Biochemist: The target is WD40 repeat-containing protein SMU1, from Myxobolidae.
Target sequence: MIMENPVTSLVFGESDLLASGDSRGLIKVWRVETGQCVKRFDNAHNQSITCLLFSITKDHLFSGSTDCLIRCHSLKSGSILKEFSGHESFVNSICYSHDGHNLISTGSDGSIRVFLIIT
Starting binder sequence: SYNVKITPKEEGGNIILSMELIREEDGEILRRKELIFPADVSFEDILKAIDDFLKEAYRIALAQ

The predicted pose of the binder on its target:
Amino acid sequence: MIMENPVTSLVFGESDLLASGDSRGLIKVWRVETGQCVKRFDNAHNQSITCLLFSITKDHLFSGSTDCLIRCHSLKSGSILKEFSGHESFVNSICYSHDGHNLISTGSDGSIRVFLIIT
Amino acid sequence: SYNVKITPKEEGGNIILSMELIREEDGEILRRKELIFPADVSFEDILKAIDDFLKEAYRIALAQ
């Protein structure tokens, strides 16, 4: 008997998109109207996906995991574009700062991280 | 790459706010600050302290 892994995270995007993450680190992106899976990220993380966030530009998806990593994925290519390290605990949540320029995350140790954009 | 780690704690009726600017490549702490607030501190004062530290952190990161 082959069982699918439990879904552990969901987020709506714009343009009729929904992203799901499961307990083994698989991410799927769905067209809500049709229920069709339009993208898979088979090796997004090695542990449970705890949080997902579509980028403001709508071309990327951020994911956080109990593996203590945050990753940015290209929705077009499926590749991992960037990895945010430095968390020493499960990543619980991610969001943008109010002005949209920084990524903010929370960890299970009660800490908050602000990832600075330096240009 | 840089991030700021913010760790609020409650100790003895005070709020302790620990803030660290970290360089991700080697984990080096480039700036740290710890503030102690009385238990009745306003949320506005806490946010101001965080904002002040973030502004300094940006300046330091740009200078690298």
Every structure and every outcome we discuss is computed; nothing here has been measured. The first round combines four substitutions in the binder: N3H, P8I, E20D and E24Q. On strand 1, N3 hydrogen-bonds to the target's R113 and sits against its F115, while P8 only grazes the target's G110. E24, in a loop, rests on F115, and E20 has no lasting contact. How does it fare?

Structural biologist: Predicted affinity rises against the starting design, so all four are carried forward. H3 keeps the bond to the target's R113 and now lies against both R113 and F115. The side chain of Q24 hydrogen-bonds to the target's backbone at E83 and S85. Nearby, K5 loses its salt bridge with the target's E88, yet the round still comes out ahead. One likely contributor is Q24, since glutamine is neutral and can both give and accept hydrogen bonds, but the four changes came together.

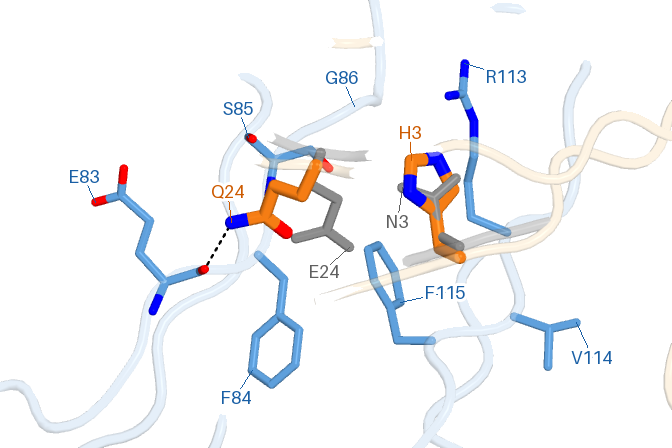
Close-up of N3H and E24Q with target residues E83, F84, S85, R113 and F115; the old side chains are gray, the new ones orange and the target's residues blue. Here and below, any dashes link polar atoms that lie close in one sampled model; some don't hold up in repeat predictions, and the text doesn't count them.

Biochemist: Next come Q24H and Y58N. Q24 holds the target's backbone at E83 and S85, and Y58, on helix 1, lies against the target's L116 and I118. What happens?

Structural biologist: There is a large predicted loss, and the best design so far stays as it was. H24 keeps only a bond to the target's S85, and N58 hardly reaches L116. The binder's Y2 also loses its backbone pairing with L116, and L62 leaves I118. Asparagine is much smaller than tyrosine, which probably explains the lost contact at 58, though the pair was not tested separately.

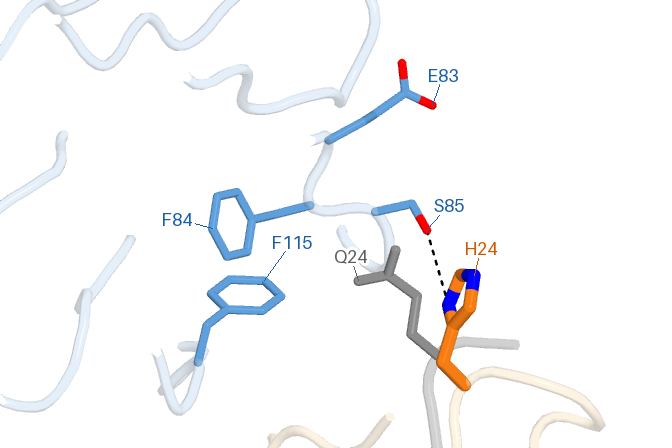
Close-up of Q24H with target residues E83, F84, S85 and F115.

Biochemist: Position 58 changes again, this time as S1L/Y58R. S1, in the loop at the start of the chain, makes slight contact with the target's K82, and Y58 is back against L116 and I118.

Structural biologist: Predicted affinity rises, and both substitutions are kept. L1 now rests on the target's F84. R58 hydrogen-bonds to the side chain of the target's N102 and to the backbone of H101 and I117. Arginine is long and rich in hydrogen-bonding groups, so it plausibly replaces tyrosine's greasy contact with polar ones. L1 may help too, as one nonpolar side chain against another.

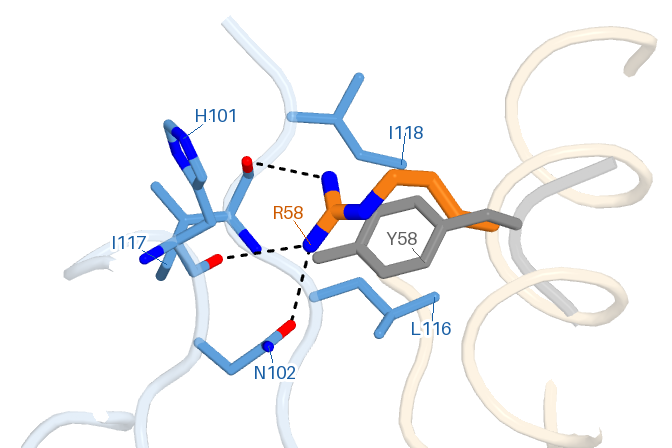
Close-up of Y58R with target residues H101, N102, L116, I117 and I118.

Biochemist: Then L1K, K5R, I6H and A61V together. L1 touches the target's F84. K5 lies along the target's S111 and R113, with its positive charge close to R113's. I6 pairs backbone to backbone with the target's I112, and A61 makes light contact with L116 and I118.

Structural biologist: Predicted affinity falls a long way, so none is adopted. The model does not settle on a way for this variant to dock, which leaves no new contacts to read. One plausible cost is K1, which trades a greasy contact for a positive charge near the target's own K82.

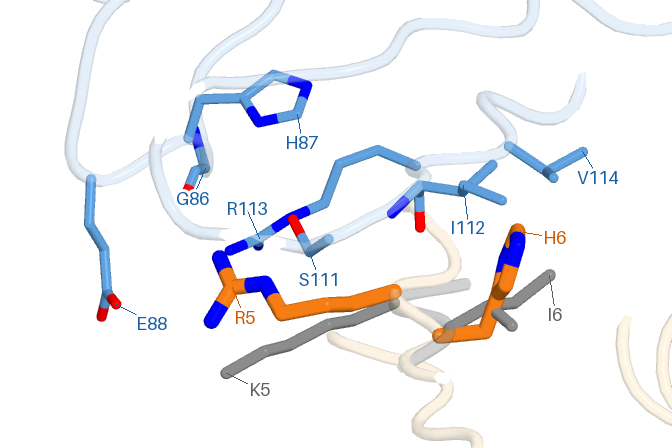
Close-up of I6H and K5R, laid onto the earlier design's pose, with target residues E88, S111, I112 and R113.

Biochemist: What about T7R/S18A? T7, on strand 1, touches the target's S111, while S18, on strand 2, has no lasting contact.

Structural biologist: The best design so far holds its place, because this one shows a predicted loss. R7 still lies against the target's S111, and A18 touches nothing. R58 drops its bond to the backbone of I117, but the contacts give no firm explanation for the result.

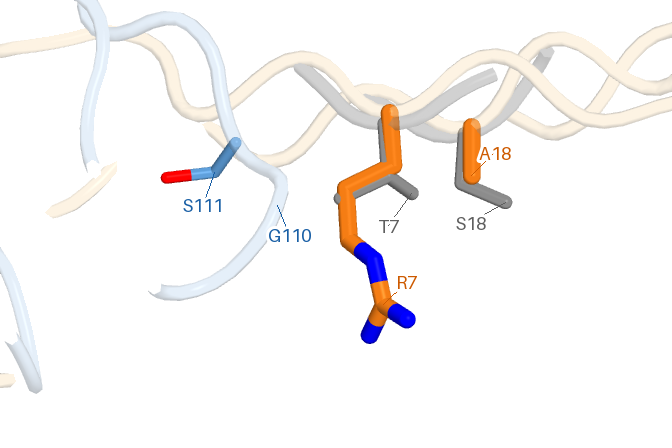
Close-up of T7R and S18A with target residues G110 and S111.

Biochemist: The following round is Y2H, K5D, D45T and L62E. Y2 pairs through its backbone with the target's L116, K5 lies along S111 and R113, and L62, on helix 1, touches I118. D45 makes no lasting contact. Could a negative charge at 5 suit the target's R113?

Structural biologist: The predicted loss is large, and nothing is carried forward. No dependable docked arrangement emerges, so that pairing cannot be checked. D5 would also bring a negative charge towards the target's E88, which may offset any benefit, but four changes at once leave the cause open.

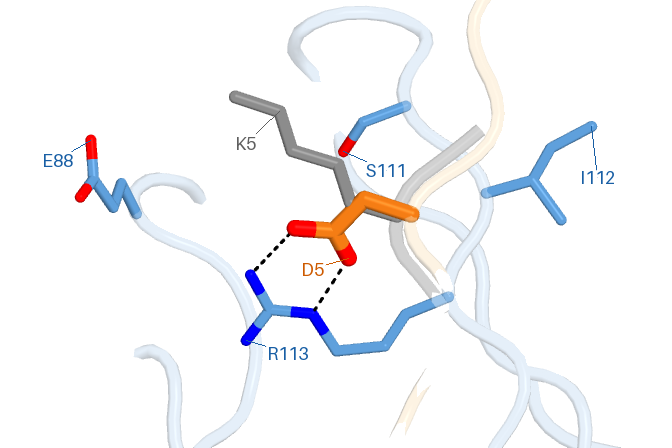
Close-up of K5D with target residues E88, S111, I112 and R113.

Biochemist: T7R returns, now with A39L. T7 touches the target's S111, and A39 sits in a loop without lasting contact.

Structural biologist: Predicted affinity falls, so T7 and A39 remain. R7 again lies against S111, and L39 finds no partner on the target. The recorded contacts look nearly the same before and after, so they do not explain the drop.

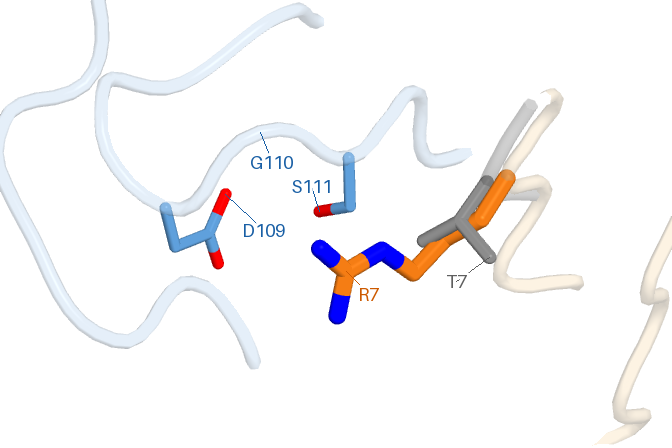
Close-up of T7R with target residues D109, G110 and S111.

Biochemist: Now I6F/I22E. I6 pairs its backbone with the target's I112, and I22, on strand 2, only brushes R113.

Structural biologist: That brings a steep predicted loss, and the substitutions are dropped. The model offers no pose worth trusting. Glutamate puts a charge where isoleucine was greasy, a possible cost at 22, but phenylalanine's extra bulk at 6 could matter as well.

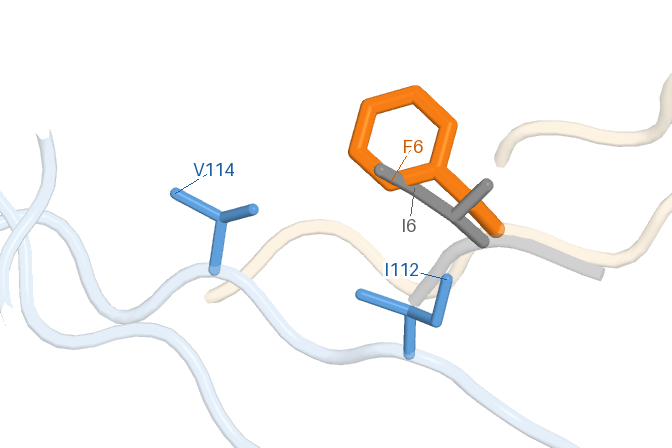
Close-up of I6F with target residues I112 and V114.

Biochemist: Suppose position 6 becomes polar instead, in I6N/L62W. The old residues are the same I6, paired with the target's I112, and L62, resting on I118.

Structural biologist: Predicted affinity again falls far, and the best design so far is unchanged. The docking is unresolved here too. Greasy phenylalanine and polar asparagine both appear in failing pairs, so polarity alone is not a sufficient account of position 6.

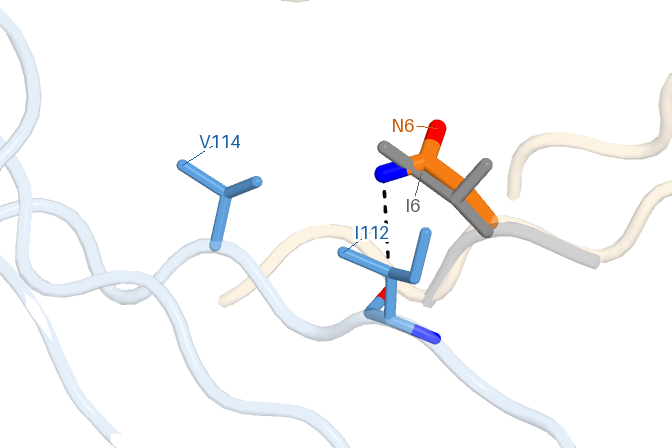
Close-up of I6N with target residues I112 and V114.

Biochemist: Next, H3F, K9R, F37Y and K48S. H3 bonds to the target's R113 and lies against R113 and F115. The other three, on strand 1, strand 3 and helix 1, have no lasting contact.

Structural biologist: The result is a large predicted loss, and H3 stays. F3 still lies against R113 and F115 but has no hydrogen bond to R113, while Q24 gains contact with the target's F84. Phenylalanine's side chain cannot hydrogen-bond as histidine's does, which probably hurts, although the three companions may share the blame.

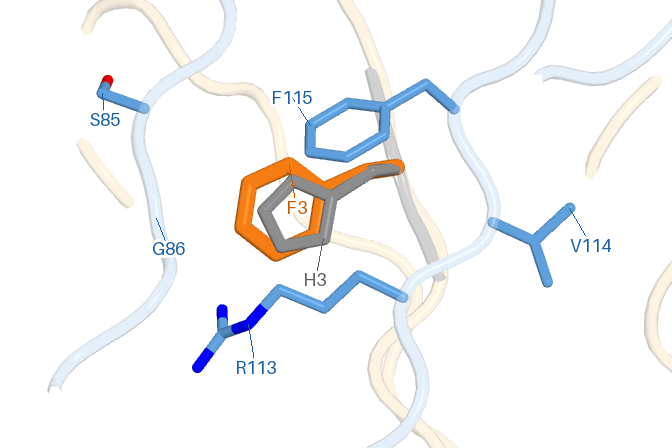
Close-up of H3F with target residues S85, R113, V114 and F115.

Biochemist: H3F appears again with Y2H, F37Y and L62E. Y2 pairs through its backbone with the target's L116, H3 bonds to R113, L62 touches I118, and F37 is out of contact.

Structural biologist: Predicted affinity falls, though less severely than in the previous round, and the design is set aside. H2 keeps the backbone pairing with L116, and E62 shifts to the target's T119. F3 again loses the bond to R113, the most likely cost, though not an isolated one.

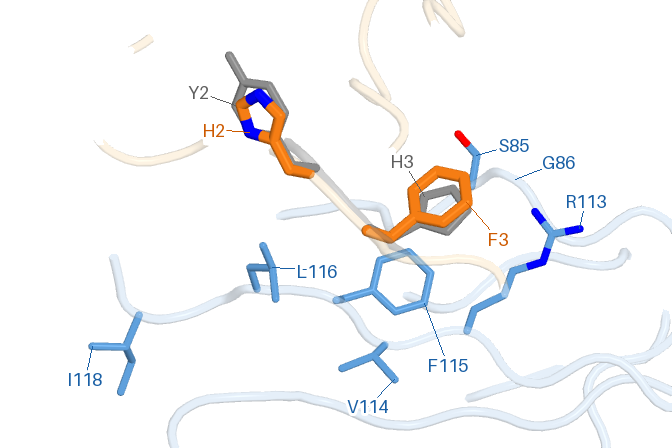
Close-up of H3F and Y2H with target residues R113, F115, L116 and I118.

Biochemist: And Y2I, H3E, K5Y and R58F? Y2 pairs with the target's L116, H3 bonds to R113, and K5 lies along S111 and R113. R58 bonds to N102 and to the backbone of H101 and I117.

Structural biologist: None of them is kept, as the predicted loss is large. The model cannot place the variant reliably. F58 has no side-chain group able to replace R58's hydrogen bonds, a reasonable suspect among the four.

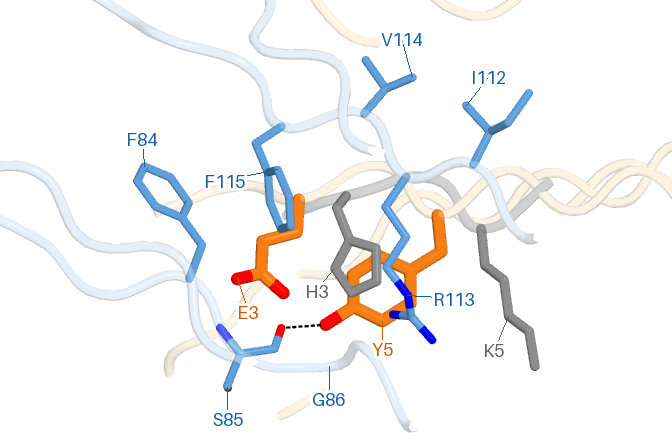
Close-up of H3E and K5Y with target residues S85, S111's neighbor I112, R113 and F115.

Biochemist: A milder-looking set follows: Y2I, K5R, I6V and L21F. Y2 and I6 pair through their backbones with the target's L116 and I112, K5 lies along S111 and R113, and L21, on strand 2, has a faint contact with L116.

Structural biologist: Even so, predicted affinity drops sharply, and the best design so far stands. No trustworthy pose comes out. K5R preserves the positive charge and I6V stays greasy, so neither property explains the loss, and the contacts cannot say more.

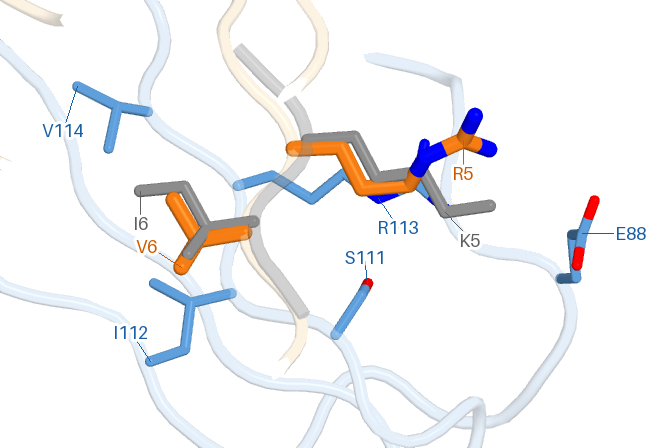
Close-up of K5R and I6V with target residues E88, S111, I112 and R113.

Biochemist: Then H3N, V4I, K5Y and L54I. H3 bonds to the target's R113 and touches F115, V4 pairs through its backbone with V114, K5 lies along S111 and R113, and L54, on helix 1, rests on V114.

Structural biologist: This is another large predicted loss, with nothing adopted. Yet N3 keeps its bond to R113, I4 keeps its pairing, and I54 still meets V114. Y5 lies along S111 and R113 without lysine's like charge, and Y2 even gains contact with L116 and I118. T7 does leave S111, but these contacts do not account for so large a fall.

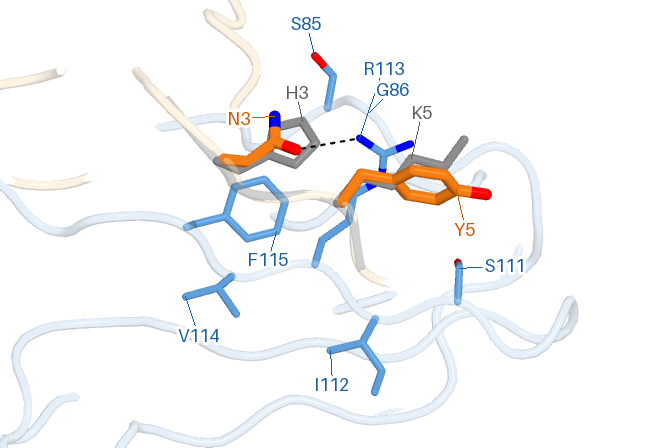
Close-up of H3N and K5Y with target residues S111, R113, V114 and F115.

Biochemist: How about Y2F/L62E? Y2 pairs through its backbone with the target's L116, and L62 touches I118.

Structural biologist: Predicted affinity is about the same, so the best design so far is retained. F2 keeps the pairing, E62 still touches I118, and R58 loses its bond to the backbone of I117. Since the pairing runs through the backbone, tyrosine's hydroxyl is probably not essential to it.

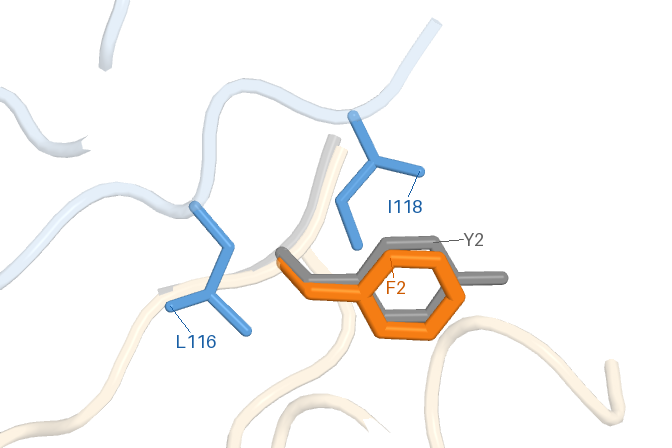
Close-up of Y2F with target residues L116 and I118.

Biochemist: Next, V4L, I6F, T7S and Q24N. V4 and I6 pair through their backbones with the target's V114 and I112, and T7 touches S111. Q24 bonds to S85 and to the backbone of E83 and S85.

Structural biologist: Predicted affinity falls heavily, and all four are rejected. The docked arrangement is too uncertain to interpret. Asparagine is shorter than glutamine and may not span the same bonds at 24, but that is only one candidate.

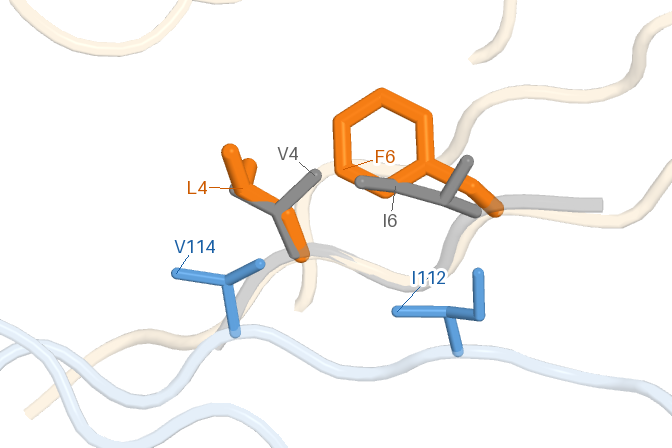
Close-up of I6F and V4L with target residues I112 and V114.

Biochemist: T7R comes back once more, with L21I, F43A and L62Q. T7 touches the target's S111, L21 faintly meets L116, L62 rests on I118, and F43, on helix 1, has no lasting contact.

Structural biologist: This time there is a predicted gain, and all four are carried forward. R7 lies against S111 as before, while I21 and A43 have no lasting contact. The side chain of Q62 hydrogen-bonds to the backbone of the target's T119. R58 gives up its bonds to the backbone of H101 and I117 and gains one at I118. Q62 may help, because glutamine can form a hydrogen bond that leucine cannot, but no single change can claim the gain.

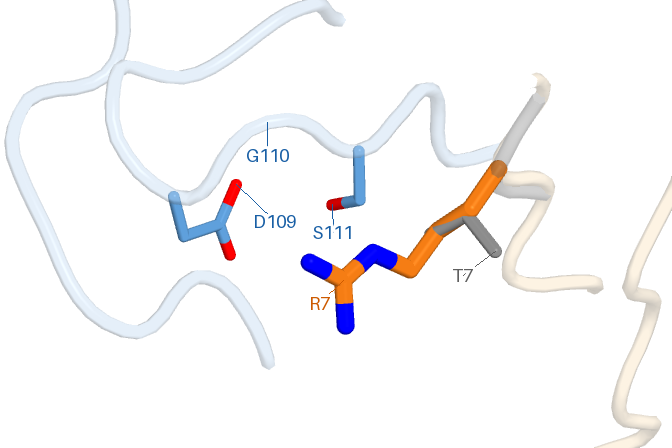
Close-up of T7R with target residues D109, G110 and S111.

Biochemist: Which design is the overall best, then?

Structural biologist: It is the one from this round, with a large predicted gain over the starting design.
Final binder sequence: LYHVKIRIKEEGGNIILSMDIIRQEDGEILRRKELIFPADVSAEDILKAIDDFLKEARRIAQAQ

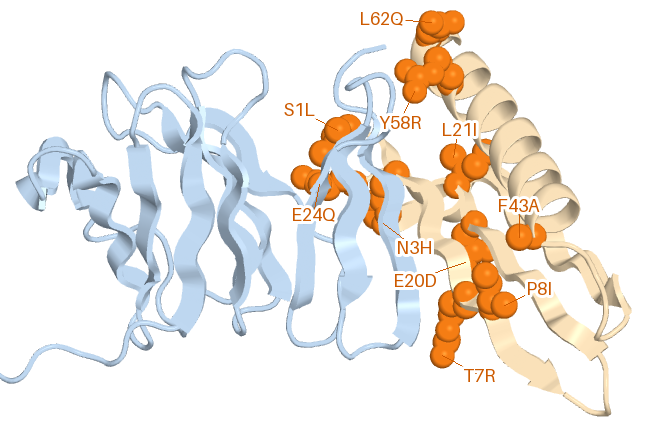
The whole final complex, with the target pale blue, the binder pale orange and the side chains that differ from the start shown as orange spheres.

Biochemist: So what does this target want from a binder?

Structural biologist: The predictions favor a first strand that pairs through its backbone with the target's L116, V114 and I112, from binder positions 2, 4 and 6. Position 2 seems to tolerate phenylalanine. Isoleucine is the safest choice at 6, since every round that replaced it fell far, though always with other changes.

Position 3 favors a side chain that both hydrogen-bonds to the target's R113 and rests on F115. Histidine does this, while phenylalanine loses the bond and fell in both its rounds. Asparagine keeps the bond but also sat in a failing set, so the bond alone is not enough.

At the edges, a greasy residue at 1 suits the target's F84, and a long, neutral, polar one at 24 reaches the backbone of E83 and S85. Position 58 favors a long hydrogen-bonding side chain such as arginine, and small asparagine looks like a poor choice. Leucine at 54 keeps a greasy contact with V114.

Biochemist: And where is the doubt?

Structural biologist: Lysine at 5 is best left alone for now: aspartate, arginine and tyrosine all came in rounds with large predicted losses, none of them isolated. Arginine at 7 fell twice and rose once, so its value seems to depend on its companions. Position 62 is more forgiving, with glutamine part of a gain and glutamate neutral beside Y2F. Above all, the predictions advise against disturbing several first-strand positions at once.